# Tuning a nanobody against a DUF1934 protein

The target is a DUF1934 domain-containing protein from Ligilactobacillus faecis.

Target sequence: MVVKAQEVTITLKTIQTQANDVEEYDLETKGELFQKGETLYLRYEEELEGQTVKTTFKIKDEQLLLTRRERALSSSLDLRPGQLTTTRYQTQYGALYLEVNCLKYTFKRVDEKTGQLKATYELSNGQEILGKYKLRLQFKA

Starting nanobody, numbered sequentially: QVQLQESGGGLVQAGGSLRLSCAASGSIGRADVAGWYRQAPGKQREFVAISLLGQTSYAGSVKGRFTISRDNAKNTVYLQMNSLEPEDTAVYYCNVESIVRNYWGQGTQVTVSA

Co-folded model of the target and the binder:
Amino acid sequence: MVVKAQEVTITLKTIQTQANDVEEYDLETKGELFQKGETLYLRYEEELEGQTVKTTFKIKDEQLLLTRRERALSSSLDLRPGQLTTTRYQTQYGALYLEVNCLKYTFKRVDEKTGQLKATYELSNGQEILGKYKLRLQFKA
Amino acid sequence: QVQLQESGGGLVQAGGSLRLSCAASGSIGRADVAGWYRQAPGKQREFVAISLLGQTSYAGSVKGRFTISRDNAKNTVYLQMNSLEPEDTAVYYCNVESIVRNYWGQGTQVTVSA
Repeated sequence: MVVKAQEVTITLKTIQTQANDVEEYDLETKGELFQKGETLYLRYEEELEGQTVKTTFKIKDEQLLLTRRERALSSSLDLRPGQLTTTRYQTQYGALYLEVNCLKYTFKRVDEKTGQLKATYELSNGQEILGKYKLRLQFKA
Repeated sequence: QVQLQESGGGLVQAGGSLRLSCAASGSIGRADVAGWYRQAPGKQREFVAISLLGQTSYAGSVKGRFTISRDNAKNTVYLQMNSLEPEDTAVYYCNVESIVRNYWGQGTQVTVSA
């Protein structure tokens, strides 16, 4: 049964390490939280220069599927600890891919409206590691 | 946070060429998608080109005329525009993104006169 969506504050922080370079990306936004079965959904929208960008996190105990949808580009990141997956960037003119190796994944929920997800993963082209990432996702009402 | 700044726009006659540059204030990750988009007056922003590790994709209206490239050592993304047409007139925006990172530039005006 799909329950009614709850407004939450979403905080997303990523840290990328490549060679000696470290880059941080931080986002704080309002979004919606709802549960369907054993899957927790977090989603938000951004308006960027007249374009709507929709982001959805599908969270399970041992998987995060993150998708972003724009008019011309759709993308996905599938994190499953201990498994190789792919990142996909899809346009109407073709798709681009990277390999994902999720090294660490934890999801902790304080209550129905508050939780934290942490993940560590690497992106590669199947031959060499291109970057290492730490992701922290928080939500609270 | 990385800031992006476009340059190289301007006024050009139809059939001419321009090269746009997009300088980043920090490192652009090798696994990040670099892209160019454009917005003509009164229209929605539209896709022009993206690049990821030598993989590229172009809008049909610019394929064969425009070339995206990047120089990661200089943290710069380029768009070479050849055989320009009046319909290419727009503000051109640089974008660098991964699924969790998204940076946009301020735009540079390209005007193609008949």

Every structure and binding effect here is a computer prediction, not a measurement.

## Trial 1: Leucine in place of Ala31, methionine in place of Ile50

The nanobody's Ala31, in CDR1, rests against the target's Leu123 and Leu130, while Ile50, in CDR2, meets the target's Leu96. Should both mutations be made, predicted recognition of the target will deteriorate sharply.

The model can no longer place the nanobody reliably, so there are no new contacts to read. Leucine may be too large for its spot, but methionine could equally be responsible.

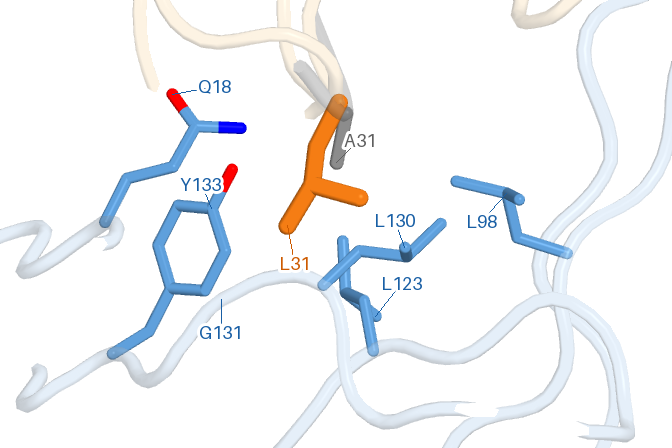
Leucine in place of Ala31 near the target's Leu123, Leu130 and Tyr133, with the old side chain gray, the new one orange and target residues blue. Throughout, dashed lines are the polar contacts of just the one model drawn; the text follows the consensus of the predictions, so the two can differ.

## Trial 2: Glycine in place of Ala31, valine in place of Ser57

Ala31 again starts beside the target's Leu123 and Leu130, and CDR2's Ser57 hydrogen-bonds to the target's Thr91. For this variant, we'd expect stronger binding than the parent sequence's.

Gly31 only grazes the target, while neighboring Arg30 gains contact with target Leu130. Val57 trades the hydrogen bond for packing against target Tyr93, Gly94 and Leu96, a largely nonpolar patch that plausibly suits it. Either mutation could drive the gain, and both carry forward.

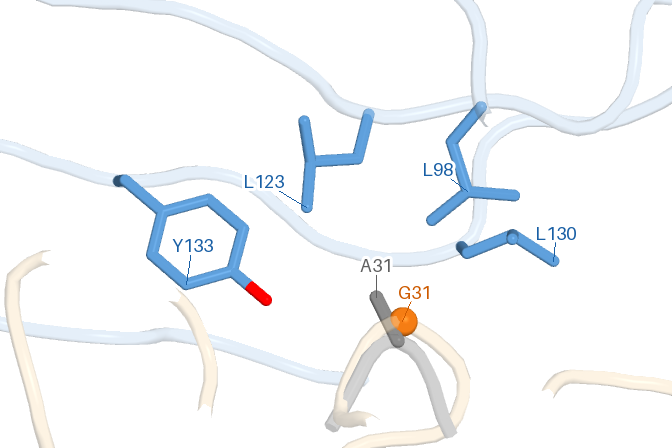
Glycine in place of Ala31, with the target's Leu98, Leu123, Leu130 and Tyr133.

## Trial 3: Lysine in place of Arg101, threonine in place of Asn102

In CDR3, Arg101 touches the target's Thr14 and Tyr25 and hydrogen-bonds to its Gln16. Asn102 lies against target Arg68. The bottom line on this pair is improved predicted binding.

Lys101 keeps the Gln16 bond and Tyr25 contact. Thr102 packs against target Leu48 and hydrogen-bonds to Arg68 and Glu70. Threonine's methyl and hydroxyl seem to fit this mixed surface, though its contribution isn't isolated. Both mutations join the parent sequence.

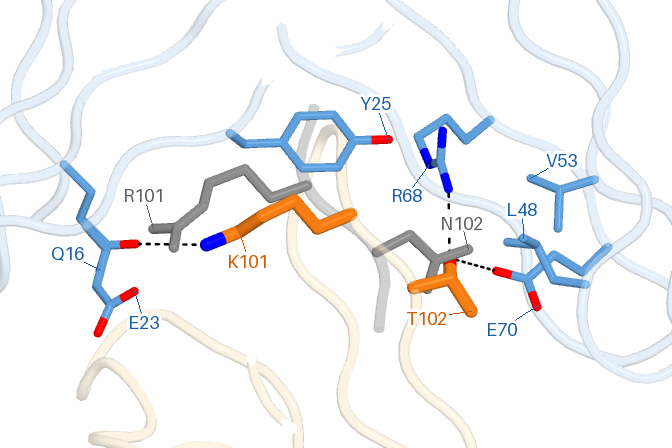
Lysine in place of Arg101 and threonine in place of Asn102, with the target's Gln16, Tyr25, Leu48, Arg68 and Glu70.

## Trial 4: Alanine in place of Leu53, threonine in place of Ser98

CDR2's Leu53 contacts the target's Asn125 and Leu130, whereas CDR3's Ser98 only brushes target Arg68 and Tyr89. Compared with the parent sequence, the pair is predicted to enhance affinity.

Ala53 makes just glancing contact, and Thr98 is as peripheral as serine was. In the framework, Arg45 gains a salt bridge to target Glu49. The nanobody may be settling slightly differently, but the local contacts don't explain the gain. Both mutations are kept.

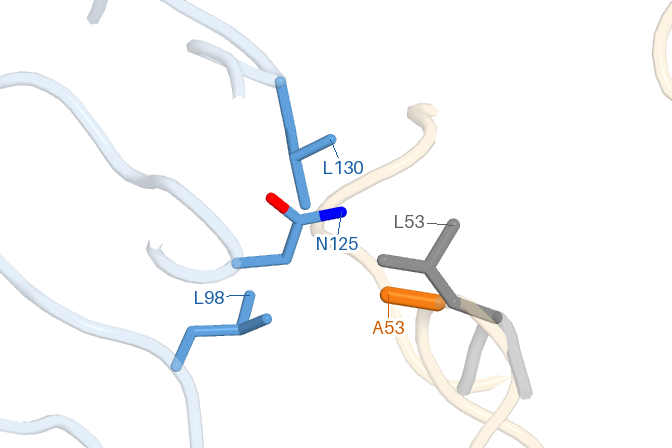
Alanine in place of Leu53, with the target's Leu98, Asn125 and Leu130.

## Trial 5: Lysine in place of Arg30, proline in place of Ser51

CDR1's Arg30 packs against the target's Gln18 and Leu130 and forms a salt bridge with its Glu128. CDR2's Ser51 skims target Leu96. The predicted effect on binding is a severe impairment.

Lys30 retains the packing but loses the salt bridge, and Pro51 finds no stable contact. The nanobody's Leu52 also loses target Tyr89, and Arg45 loses Glu49. Proline restricts the backbone and may distort CDR2, compounding the change at position 30. The parent sequence stays.

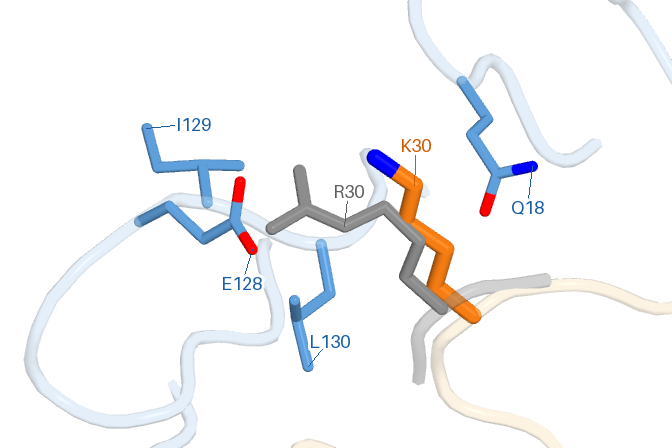
Lysine in place of Arg30, with the target's Gln18, Glu128 and Leu130.

## Trial 6: Isoleucine in place of Thr98, tyrosine in place of Lys101

Thr98 sits at the fringe of the target's Arg68 and Tyr89, and Lys101 leans on its Tyr25. Should these mutations be made, predicted recognition will continue essentially unaltered.

Ile98 reaches Tyr25, while Tyr101 spreads over target Leu12, Thr14 and Tyr25 through Leu27, adding hydrogen bonds. However, the nanobody's Ile99 loses target Ser75 and Ser76. Gains on one side of CDR3 may cancel losses on the other, and neither mutation is kept.

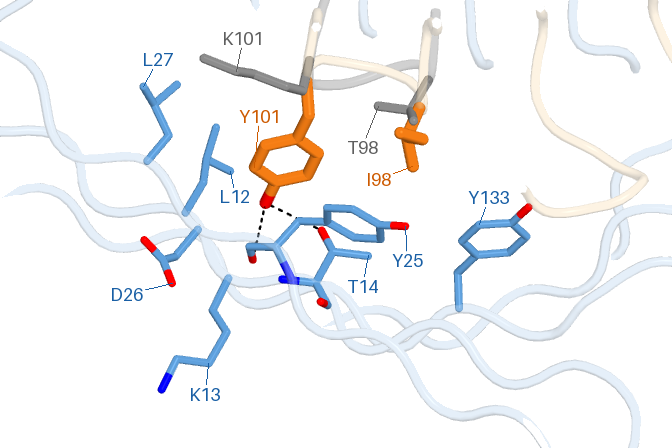
Isoleucine in place of Thr98 and tyrosine in place of Lys101, with the target's Leu12, Thr14, Tyr25 and Leu27.

## Trial 7: Arginine in place of Gly29, glutamine in place of Arg30

Gly29 lightly touches the target's Gln16 and Gln18, and Arg30 engages its Gln18, Glu128 and Leu130. For this variant, we'd expect binding on par with the parent sequence's.

Gln30 holds only Leu130, but Arg29 packs against Gln16 and forms a salt bridge with target Glu23. One charge pair may be standing in for another. The parent sequence is unchanged.

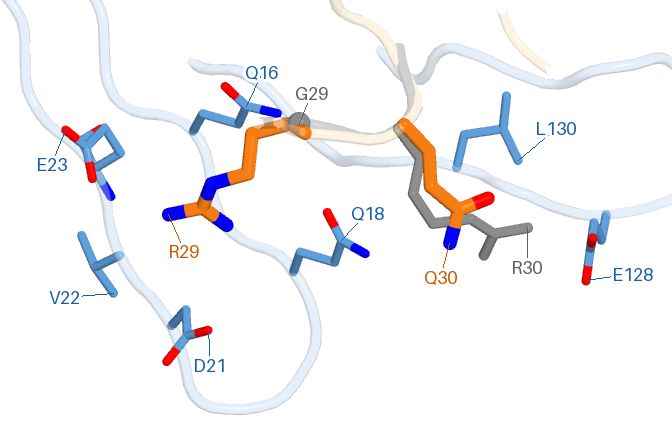
Arginine in place of Gly29 and glutamine in place of Arg30, with the target's Gln16, Glu23, Glu128 and Leu130.

## Trial 8: Tyrosine in place of Gly31, methionine in place of Val33

Gly31 sits loosely by the target's Leu123, Leu130 and Tyr133, and Val33 packs against its Tyr89. The bottom line here is poorer predicted binding.

Tyr31 fills that space and hydrogen-bonds to target Gln16, while Met33 adds target Leu73. Yet Arg30 loses its packing on Gln18 and Leu130, suggesting that the extra bulk displaces a neighbor. Both mutations are dropped.

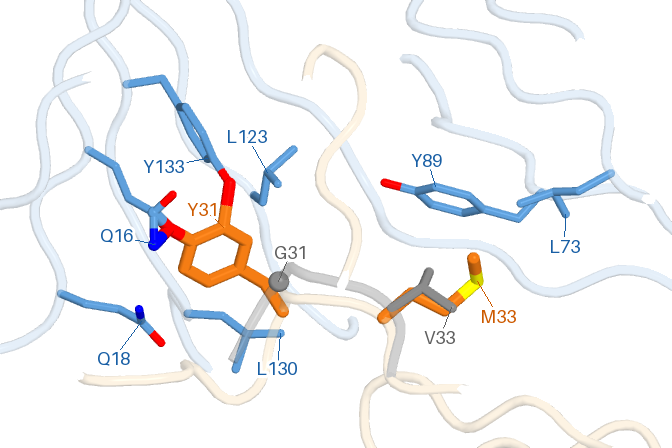
Tyrosine in place of Gly31 and methionine in place of Val33, with the target's Gln16, Leu73, Tyr89, Leu130 and Tyr133.

## Trial 9: Arginine in place of Glu97, asparagine in place of Thr102

CDR3's Glu97 touches the target's Leu73 and sits near the like-charged Glu70. Thr102 engages target Leu48, Arg68 and Glu70. Compared with the parent sequence, this pair is predicted to preserve affinity.

Arg97 turns the repulsion into a salt bridge, but Asn102 has only faint contacts where threonine made hydrogen bonds. The effects may offset each other, though arginine isn't tested alone. Neither mutation carries forward.

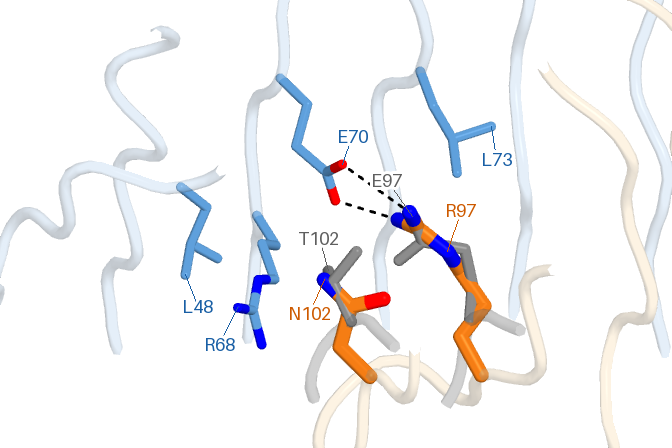
Arginine in place of Glu97 and asparagine in place of Thr102, with the target's Leu48, Arg68, Glu70 and Leu73.

## Trial 10: Arginine in place of Gly26, serine in place of Gly31

Gly26 grazes the target's Glu23, and Gly31 lies near its Leu123, Leu130 and Tyr133. The predicted effect on binding is a wash.

Arg26 forms a salt bridge with Glu23, and Ser31 hydrogen-bonds to target Gln16 and Tyr133. Serine seems small enough to fit, although Arg30 loses its packing on Gln18. Exposed polar contacts compete with water, which may limit their value. The parent sequence stands.

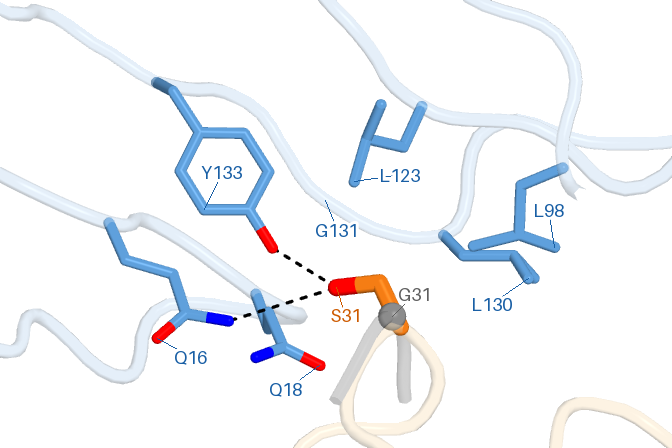
Serine in place of Gly31, with the target's Gln16, Leu123, Leu130 and Tyr133.

## Trial 11: Aspartate in place of Gly29, phenylalanine in place of Arg30

Gly29 is just within reach of the target's Gln16 and Gln18, while Arg30 spans its Gln18, Glu128 and Leu130. Should both mutations be made, predicted recognition will deteriorate.

Asp29 hydrogen-bonds to target Gln16 and Tyr133, but Phe30 keeps only Leu130. Unlike in trial 7, no new salt bridge replaces the lost one, which may explain the difference. Neither mutation is retained.

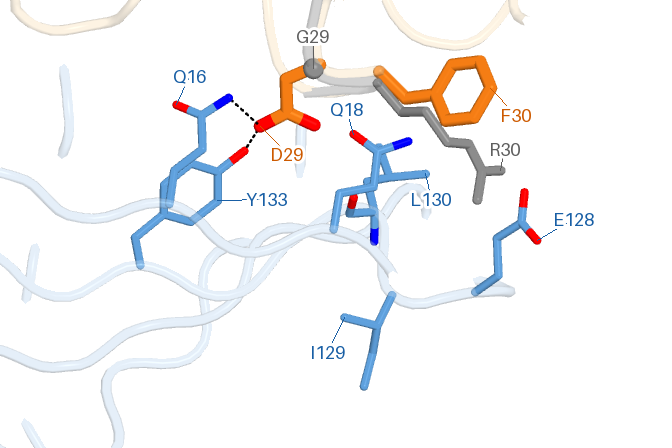
Aspartate in place of Gly29 and phenylalanine in place of Arg30, with the target's Gln16, Glu128, Leu130 and Tyr133.

## Trial 12: Glutamate in place of Ile50, histidine in place of Lys101

Ile50 rests on the target's Leu96, and Lys101 on its Tyr25. For this variant, we'd expect weaker binding than the parent sequence's.

Glu50 largely loses Leu96, and a charge is probably unwelcome beside that nonpolar side chain. His101 hydrogen-bonds to Tyr25 and touches target Leu48, but Thr102 loses Leu48 and Arg45 loses its salt bridge. Both mutations are discarded.

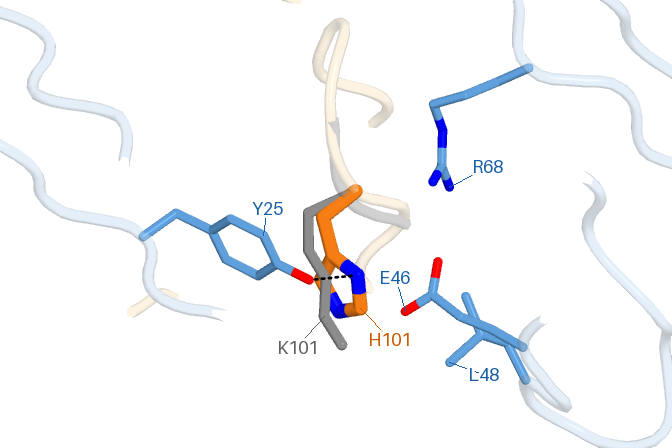
Histidine in place of Lys101, with the target's Tyr25, Glu46, Leu48 and Arg68.

## Trial 13: Glutamine in place of Gly29, isoleucine in place of Gly31

These glycines make only light contact, Gly29 with the target's Gln16 and Gln18, and Gly31 with the patch around its Leu130. The bottom line on the pair is poorer predicted binding.

Gln29 packs against Gln18, and Ile31 against target Leu98, Leu123, Leu130 and Tyr133. Arg30 loses Leu130, as it did beside Tyr31, so crowding again seems likely despite the good hydrophobic match. The parent sequence keeps both glycines.

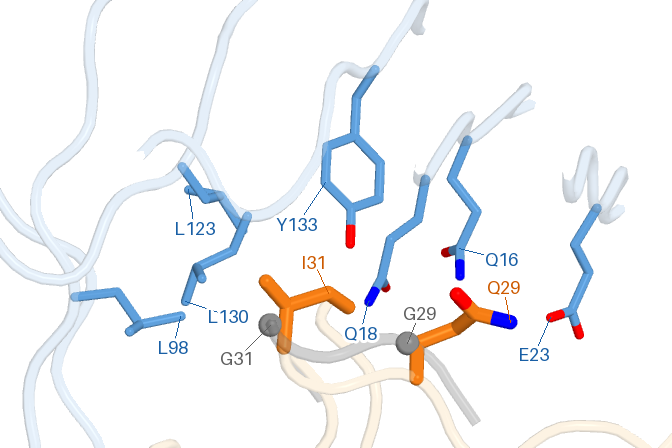
Glutamine in place of Gly29 and isoleucine in place of Gly31, with the target's Gln18, Leu98, Leu123 and Leu130.

## Trial 14: Tyrosine in place of Arg30, phenylalanine in place of Leu52

Arg30 pairs with the target's Glu128, and CDR2's Leu52 nestles among its Tyr89, Leu96 and Leu98. Compared with the parent sequence, these mutations are predicted to reduce affinity greatly.

Tyr30 packs against target Gln18 and Leu130 but cannot form the salt bridge. Phe52 extends to target Thr87 and Tyr97, while framework residues Gln44 and Arg45 lose contacts. The larger ring may shift the whole nanobody, though the blame can't be divided. Neither mutation is kept.

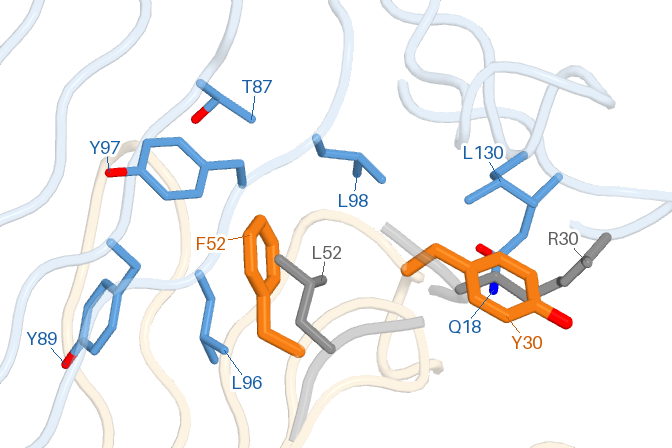
Tyrosine in place of Arg30 and phenylalanine in place of Leu52, with the target's Gln18, Tyr89, Leu96, Leu98 and Leu130.

## Trial 15: Histidine in place of Gly26, asparagine in place of Val33

Gly26 skims the target's Glu23, and Val33 meets its Tyr89. The predicted effect on binding is an impairment.

His26 packs against Glu23, Asn33 still touches Tyr89, and Thr102 loses target Leu48. These contacts explain little, although a polar amide may suit the aromatic ring less well than valine does. The parent sequence remains.

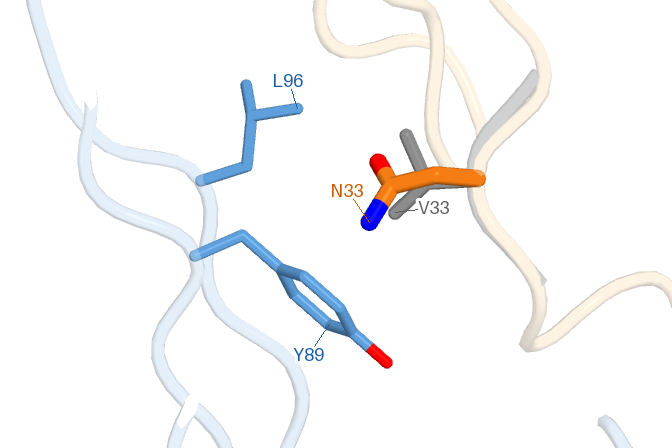
Asparagine in place of Val33, with the target's Tyr89 and Leu96.

## Trial 16: Isoleucine in place of Val57, isoleucine in place of Val100

Val57 covers the target's Tyr93, Gly94 and Leu96. CDR3's Val100 contacts target Leu12, Thr14 and Tyr25, and its backbone hydrogen-bonds to Arg68. Should both mutations be made, predicted recognition will stay about the same.

The isoleucines preserve these contacts, and Ile57 adds target Ala95, while Arg45 loses its salt bridge. Both sites appear to tolerate a slightly larger branched side chain. Neither mutation is adopted.

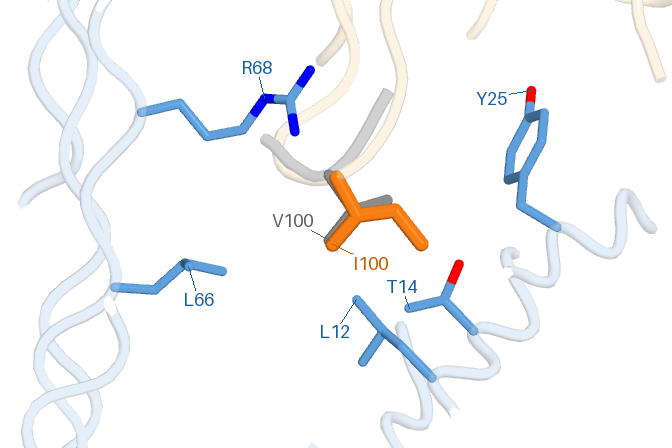
Isoleucine in place of Val100, with the target's Leu12, Thr14, Tyr25 and Arg68.

## The best design

The best design comes from trial 4 and carries Gly31, Ala53, Val57, Thr98, Lys101 and Thr102. It is predicted to bind far better than the starting nanobody, with a confidently modelled interface.

Final sequence: QVQLQESGGGLVQAGGSLRLSCAASGSIGRGDVAGWYRQAPGKQREFVAISLAGQTVYAGSVKGRFTISRDNAKNTVYLQMNSLEPEDTAVYYCNVETIVKTYWGQGTQVTVSA

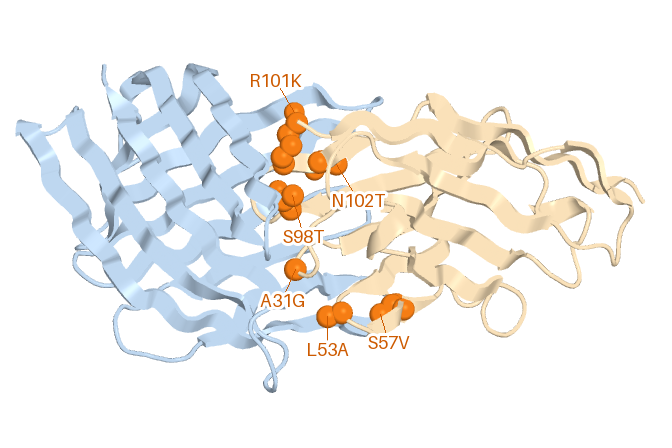
The final complex, with the target pale blue, the nanobody pale orange and side chains that differ from the start as orange spheres.

## What this target wants

The predictions favor moderately sized hydrophobic side chains on the target's strands. The nanobody's Val33, Ile50, Leu52 and Val57 cover the region around target Tyr89, Tyr93, Leu96 and Leu98, with framework Phe47 alongside. In CDR3, Ile99 meets target Leu66 and Leu77, and Val100 meets Leu12 and Tyr25.

Around this core, they favor Thr102 hydrogen-bonding to target Arg68 and Glu70, and a CDR1 salt bridge such as Arg30 to target Glu128. Every variant that gives up that bridge without a replacement fares worse. The framework Arg45 bridge to target Glu49 looks more dispensable, and nanobody position 101 appears to accept lysine or tyrosine.

The predictions also favor glycine or serine at nanobody position 31. They argue against bulk there or at 52, proline at 51, and methionine or polar replacements at 33 and 50. Because mutations come in pairs, each preference remains an inference, but extra contacts alone often bring no predicted gain against this target.